Target, a lipocalin-like domain-containing protein from Thermoflexibacter ruber: MKRLLTCTIFILFAFYTVSCTNQQVAITIASILSQGSGTWKVSYAKFGDEEAPAGMYDGFLIVFKSNGSYSVTNPKGSAVAPTTQPTGTWKEGTRNTVIFDGTVTVREVSGTLRSNKVIFEWEVSIPGKVTTTYRIELVKV

Starting nanobody, numbered sequentially along the chain: DVQLVESGGGLVQPGGSLRLSCAASESVLGRGWVAWYRQGPGEQRELVAVIFSDGRTWYADSVKGRFTISRDNAKNMVYLLMSNLRPEDTAVYYCNRRRSGPWGQGTQVTVSS

In silico complex, binder last:
């Protein structure tokens, strides 16, 4: 964990007071996703209570770039992901979320974040059906 | 494990249609996803279509728009309706409900003029 020391000088009644804060540089999900090559593969996926069929993620890769773009390799087209396009935009949202294409918000599962593993969950609704939680687990390539 | 039996394959001309059936000896096909896989000559088995327990479906890009997976829970059957068939759809087709098998004998689909 990197620490930044920020000092603020206040002028009060012709005297200087120095106030220093210890500002920690938080490790963010954005920094983890885009570090190095930014390339990730799926190690596990679940849709509601049902683990994904074998082969659904064969050859699937997602690349997160620090400039806020992503690219997806999905050679069979069968992989389920929060992205609907081979390329698009991503950004960190509030409360440990990632927003894809400005439209799909996934949450990082609290307590599971690692430099080489990220777990995303999001809700999928179909009219007339119970809302279902989708989960993918990404590991850095 | 419950045995799954594939049927409905045959010889068909390009542009034709077939409906494959997946039957189980017990009432299990409504309890989770059911998937169709295929294996062409000299190829690895590949995922073709999935129907999840909530009715959502998924298709490989090579068959999207031409194939339709469906389920009839009352009959304990899953179907794959294949339309606009192409020679590259020639394969043995398998249905499956588990990641690790077991696999049935499959049903042969041959698309040839």
């Amino acid at each position: 964990m990197k620490r930044l020391l920020t000092c603020t000088i206040f002028i009060l009644f012709a005297f200087y007071t120095v106030s220093c804060t210890n500002q920690q540089v938080a490790i963010t999900i954005a920094s983890i996703l885009s570090q190095g090559s930014g390339t990730w593969k799926v190690s596990y996926a679940k849709f509601g209570d049902e683990e994904a069929p074998a082969g659904m993620y064969d050859g699937f890769l997602i690349v997160f770039k620090s400039n806020g773009s992503y690219s997806v390799t999905n050679p069979k087209g069968s992989a389920v992901a929060p992205t609907t396009q081979p390329t698009g935009t991503w950004k960190e949202g509030t409360r440990n979320t990632v927003i894809f294409d400005g439209t799909v918000t996934v949450r990082e599962v609290s307590g599971t974040l690692r430099s080489n593993k990220v777990i995303f969950e999001w809700e999928v609704s179909i009219p007339g059906k119970v809302t279902t939680t989708y989960r993918i687990e990404l590991v850095k390539v | 494990d419950v045995q799954l039996v594939e049927s409905g394959g045959g010889l068909v001309q390009p542009g034709g249609s077939l409906r494959l059936s997946c039957a189980a000896s017990e009432s299990v096909l409504g309890r989770g996803w059911v998937a169709w896989y295929r294996q062409g000559p000299g190829e690895q088995r590949e995922l073709v279509a999935v129907i999840f327990s909530d009715g959502r479906t998924w298709y490989a890009d090579s068959v999207k728009g031409r194939f339709t997976i469906s389920r009839d829970n009352a009959k304990n059957m899953v179907y794959l309706l294949m339309s606009n068939l192409r020679p590259e759809d020639t394969a043995v087709y398998y249905c499956n409900r588990r990641r690790s098998g077991p696999w049935g004998q499959g049903t042969q689909v041959t698309v040839s003029s």

All structures here were modeled, and all binding outcomes are predictions rather than measurements.

## Variant 1: D54G + R99G

Predicted binding improved under D54G + R99G, and this became the template. In CDR2, D54 had only grazed target K129 and T132, whereas the G54 backbone hydrogen-bonded to K129. In CDR3, losing R99 cost a salt bridge to target E51, but neighboring R98 gained a hydrogen bond to the target's D49 backbone. Neither substitution can be credited alone.

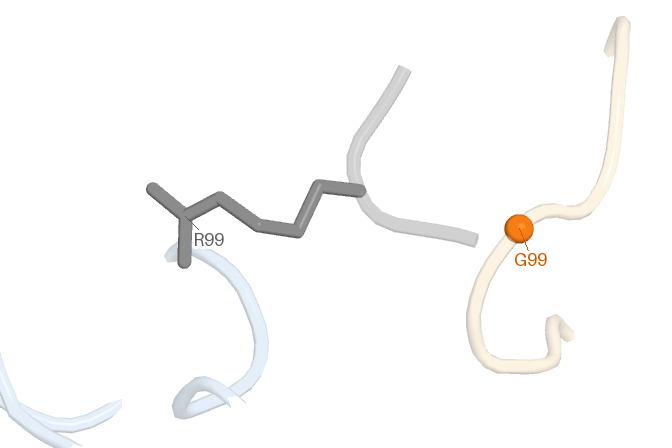
R99G, with the old binder laid onto the new pose (old side chain gray, new orange; target residues are blue in close-ups, but none is near enough here). In every panel, a dashed line is a polar contact in that particular model; the discussion ignores those that don't recur across predictions.

## Variant 2: R56E + G99R

When R56E + G99R went into the template, modeled binding declined. R99 recovered its salt bridge to target E51, though R98 lost its bond to target D49. In CDR2, R56 had rested against target I126 and Y134 and hydrogen-bonded to the tyrosine, while E56 hardly reached either. Glutamate was probably too short in this pose.

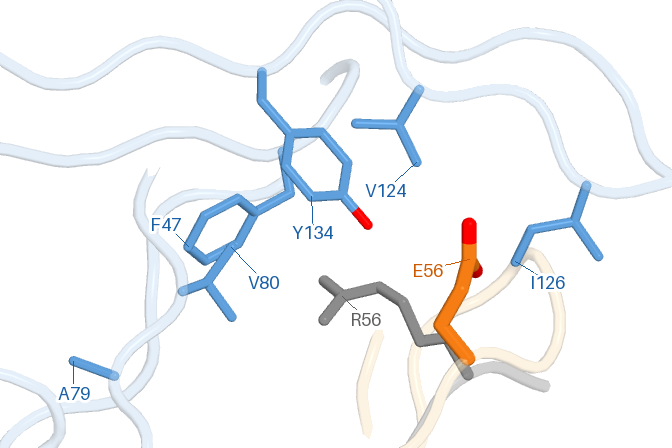
R56E, with target F47, V80, V124, I126 and Y134.

## Variant 3: W58Y + R98Y

With W58Y + R98Y, the modeled complex seemed much more loosely bound. In CDR2, Y58 still touched target M56 but lacked tryptophan's hydrogen bond to the target's G77 backbone. Y98 kept neither of arginine's contacts with target D49 and E50, an acidic pair that should suit a positive charge. Either loss could have mattered.

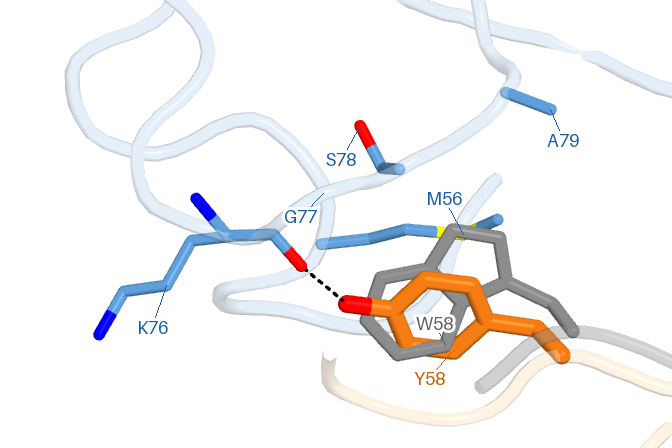
W58Y, with target M56, G77 and S78.

## Variant 4: F52L + R56E + G99R

The way I read the prediction, F52L + R56E + G99R was a gain for binding, and it became the template. The pose shifted: F52 in CDR2 had contacted target F47, E50, P53 and M56, while L52 sat against target F47, V80 and Y134. Binder E56 now packed against that tyrosine and hydrogen-bonded to it, and W33 in CDR1 gained packing with target F47, E50 and E51.

Only F52L separated this from variant 2, so leucine earned the credit in this background. The smaller side chain plausibly let the binder settle where glutamate could reach target Y134.

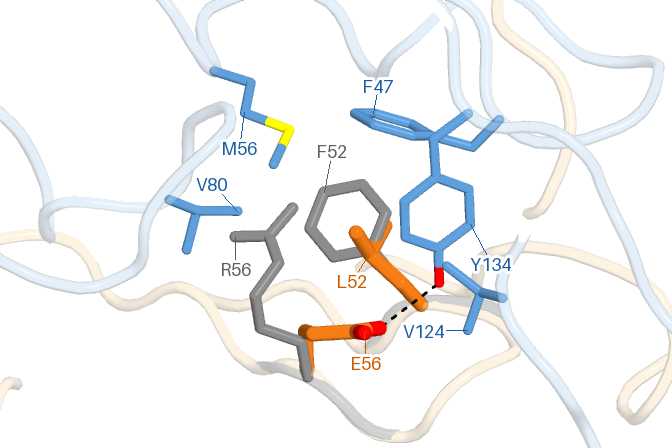
F52L + R56E, with target F47, V80 and Y134, the old binder laid onto the new pose.

## Variant 5: S53D + E56W

Putting S53D + E56W into the binder lowered its predicted affinity. D53 gained hydrogen bonds to target T132 and Y134, but W56 lay against target T84, abandoning glutamate's hold on Y134. Framework Y37 also lost its bond to target A54. The new contacts apparently did not cover the losses.

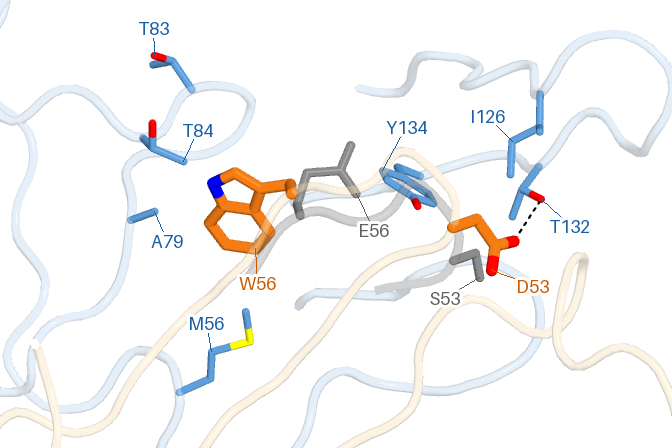
S53D + E56W, with target T84, T132 and Y134.

## Variant 6: G54S + R99A

Predicted binding was badly impaired under G54S + R99A. S54 still offered target Y134 a hydrogen bond, but alanine could replace neither R99's salt bridge to target E51 nor its bond to the target's A52 backbone. Variant 1 had improved without R99, so that arginine's value may depend on the pose, or serine may share the blame.

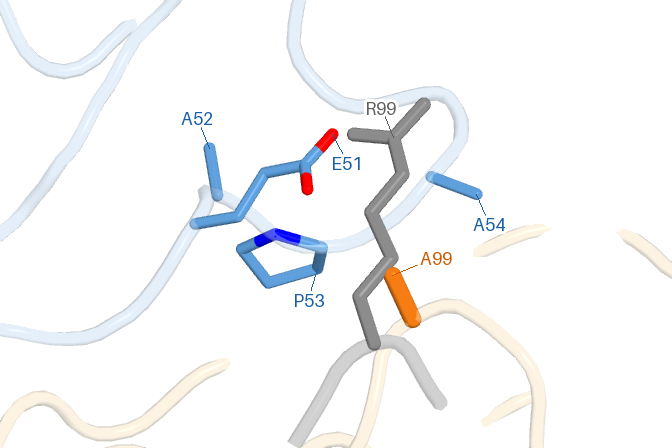
R99A, with target E51, A52, P53 and A54.

## Variant 7: L52F + E56Q

When L52F + E56Q was introduced, computed binding declined sharply. F52 returned to target P53 and M56, and Q56 touched target I126, leaving neither on target Y134. Binder W33 also lost packing with target F47, E51 and A52. This looked like a partial reversal of the shift in variant 4.

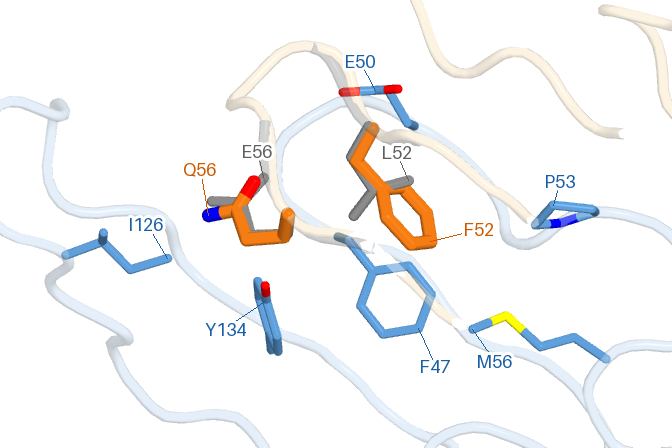
L52F + E56Q, with target P53, M56, I126 and Y134, the old binder laid onto the new pose.

## Variant 8: Y59G + R98Y

With Y59G + R98Y, the predicted complex seemed far looser. The template's R98 had formed a salt bridge with target E50. Y98 kept the packing and bonded to the target's D49 backbone, but could not pair charges. Binder position 59 was peripheral before and after, although glycine may have made CDR2 floppier.

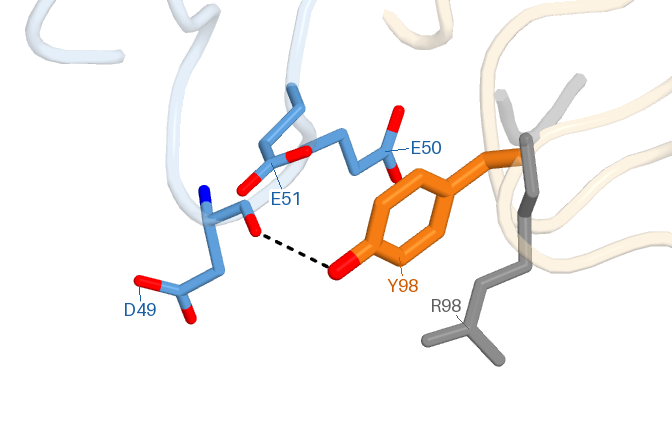
R98Y, with target D49, E50 and E51.

## Variant 9: W33L + R99S

As I see it, W33L + R99S was a loss for predicted binding. W33 had spread across target F47 and E50 through P53, hydrogen-bonding to the E51 backbone. Leucine, smaller and without a side-chain donor, retained only target E50 and P53. S99 made no lasting contact, so both substitutions thinned coverage of the same target loop.

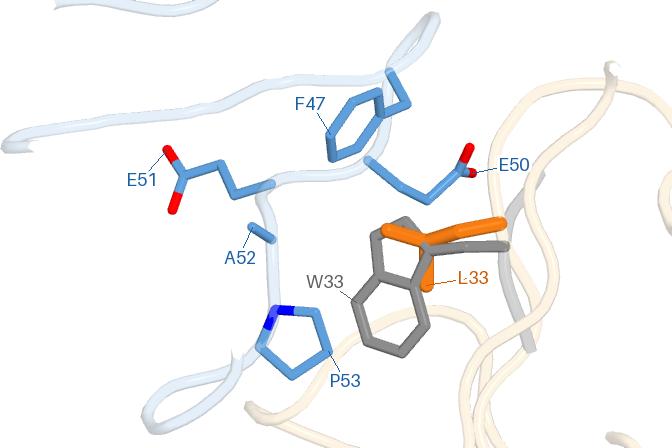
W33L, with target F47 and E50 through P53.

## Variant 10: V50I + L52I + R98K

With V50I + L52I + R98K in the binder, expected affinity fell steeply. I50 added contact with target M56, but I52 lost target V80, and binder G54 lost its bond to target Y134. K98 kept the positive charge yet dropped the salt bridge to target E50, suggesting that arginine's reach and shape mattered too.

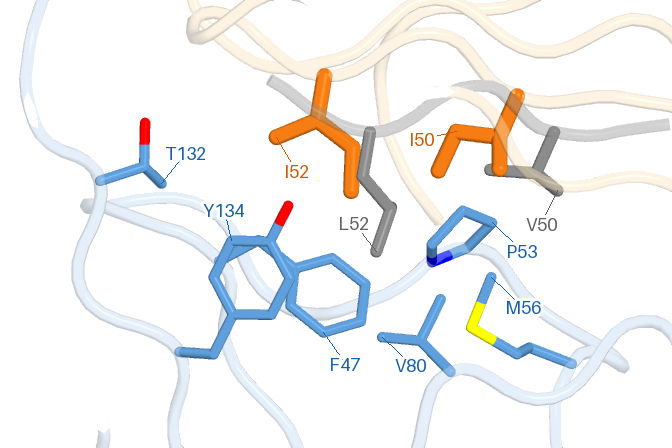
V50I + L52I, with target F47, P53, M56, V80 and Y134.

## Variant 11: S53T + G54S

Modeled binding was impaired under S53T + G54S. T53 only skimmed target I126, where S53 had packed. S54 took over that contact and bonded to target Y134, but glycine's backbone bond was gone, as was binder E56's packing on the tyrosine. The extra bulk may have unsettled this turn.

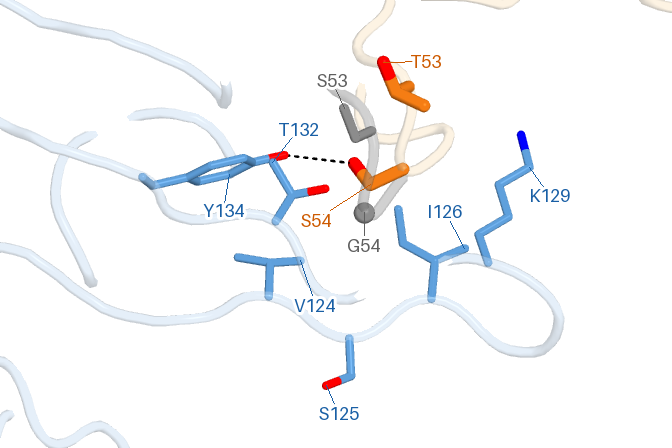
S53T + G54S, with target I126, K129 and Y134.

## Variant 12: A35W + W58T

When A35W + W58T entered the template, predicted binding dropped heavily. The binder could not be placed reliably, so its new contacts are unknown. A35 had sat against target P53, and W58 had covered target M56, K76 through S78, and V80. Crowding one site while emptying the other is a reasonable guess.

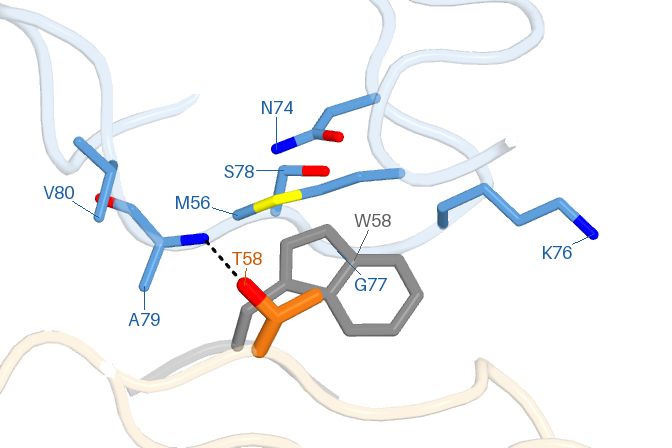
W58T, with target M56, K76, G77, S78 and V80.

## Variant 13: T57I + R98Y

With T57I + R98Y, the computed complex seemed much more weakly held. T57 had only brushed target V80, and neither new side chain kept a stable contact. Losing R98's salt bridge to target E50 was a likely cause, though binder G54 also lost its bond to target Y134.

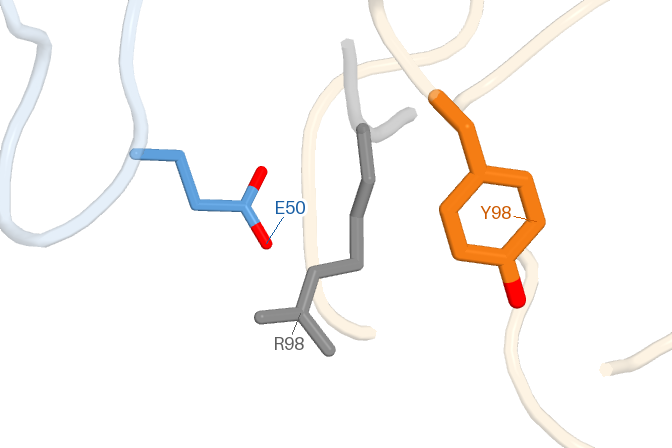
R98Y, with target E50.

## Variant 14: L52F + E56F + R99G

By my reading, L52F + E56F + R99G was a predicted loss for binding. F52 again contacted target P53 and M56 instead of V80 and Y134. F56 reached target V80 but could not make glutamate's hydrogen bond, and G99 gave up the salt bridge to target E51. As in variant 7, binder W33 lost packing, hinting at a slide toward the earlier pose.

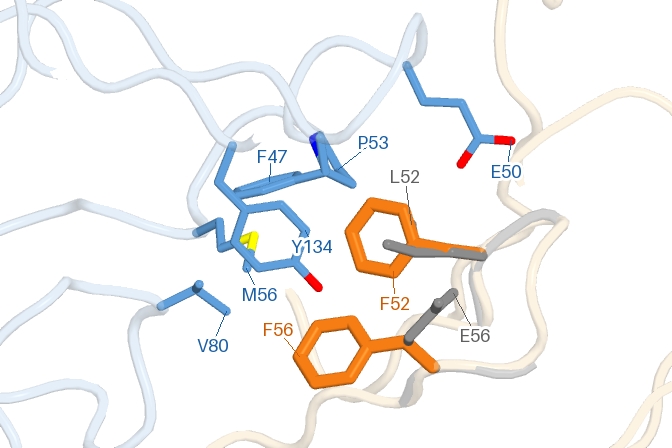
L52F + E56F, with target P53, M56, V80 and Y134, the old binder laid onto the new pose.

## Variant 15: L52M + E56R + R98K

Putting L52M + E56R + R98K into the binder cut predicted affinity sharply. M52 held target F47 and Y134 but lost V80, and K98 touched target E50 without a salt bridge. R56, which had bonded to target Y134 in the earlier pose, now merely grazed target T84. The preference at binder position 56 seemed to depend on its surroundings.

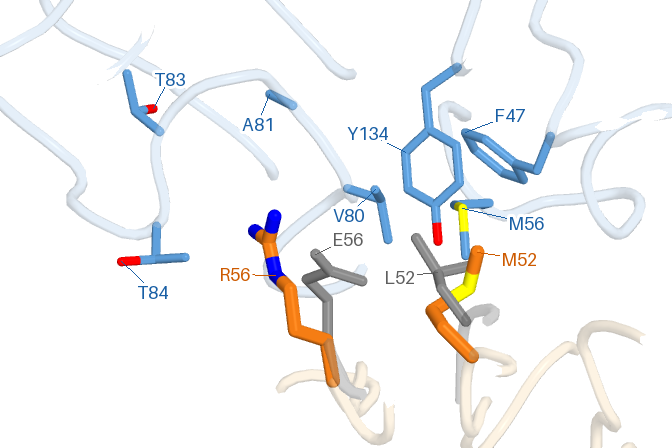
L52M + E56R, with target F47, V80, T84 and Y134.

## Variant 16: G54Y + Y59K

Computed binding was severely impaired under G54Y + Y59K. Y54 gained packing against target I126, K129 and T132 but gave up glycine's backbone bond to target Y134. K59 stayed marginal, like the tyrosine it replaced. The contacts hardly explain so large a drop, though the turn may need a backbone shape that glycine adopts most easily.

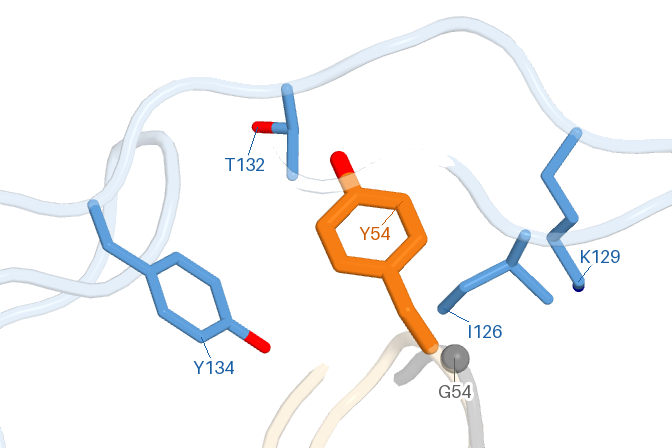
G54Y, with target I126, K129, T132 and Y134, the old binder laid onto the new pose.

## Variant 17: L29I + R31L

When L29I + R31L was introduced, predicted binding improved, and both substitutions were kept. Neither CDR1 position had made a lasting contact before. Now I29 packed against target I126, a natural hydrophobic match, while L31 only brushed target F47 and D49. The backbones of binder Y59 and R99 gained bonds to target S78 and E50, respectively, although Y37 lost its bond to target A54. Part of the benefit may therefore have been indirect.

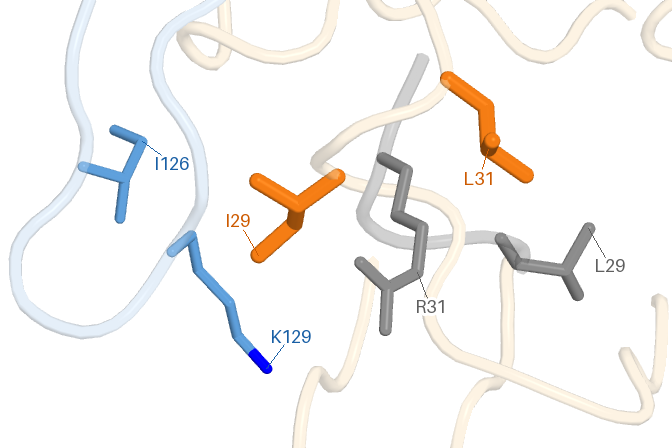
L29I + R31L, with target I126 and K129, the old binder laid onto the new pose.

## What this target wants

The best design was variant 17, carrying L29I + R31L + F52L + D54G + R56E and predicted to bind far better than the start: DVQLVESGGGLVQPGGSLRLSCAASESVIGLGWVAWYRQGPGEQRELVAVILSGGETWYADSVKGRFTISRDNAKNMVYLLMSNLRPEDTAVYYCNRRRSGPWGQGTQVTVSS

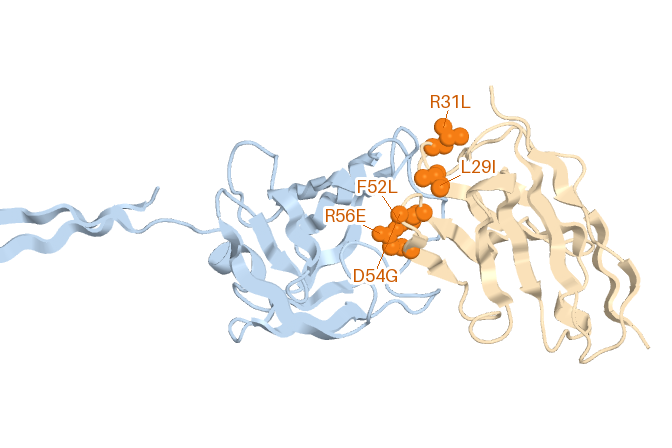
The final complex, target pale blue and binder pale orange, with side chains that differ from the start as orange spheres.

Along the target's acidic loop, D49 through A54, the predictions favored a broad, hydrogen-bonding tryptophan at binder position 33 and arginines at 98 and 99. Every variant that replaced R98 fared far worse, even with lysine, though none changed it alone. The case for R99 was weaker, since an early gain came without it.

Around target F47 and Y134, they favored a matched CDR2 set: leucine at 52 for packing, glycine at 54 for a backbone hydrogen bond, and glutamate at 56, which did well only alongside L52. Binder W58 covered target M56 and the loop around S78, while the aliphatic L47 and V50 met target P53 and M56, and I29 met target I126.

The predictions argued against shrinking either interface tryptophan, enlarging G54, or putting aromatics at binder positions 52 and 56 in the final pose, although each of those changes came with other substitutions.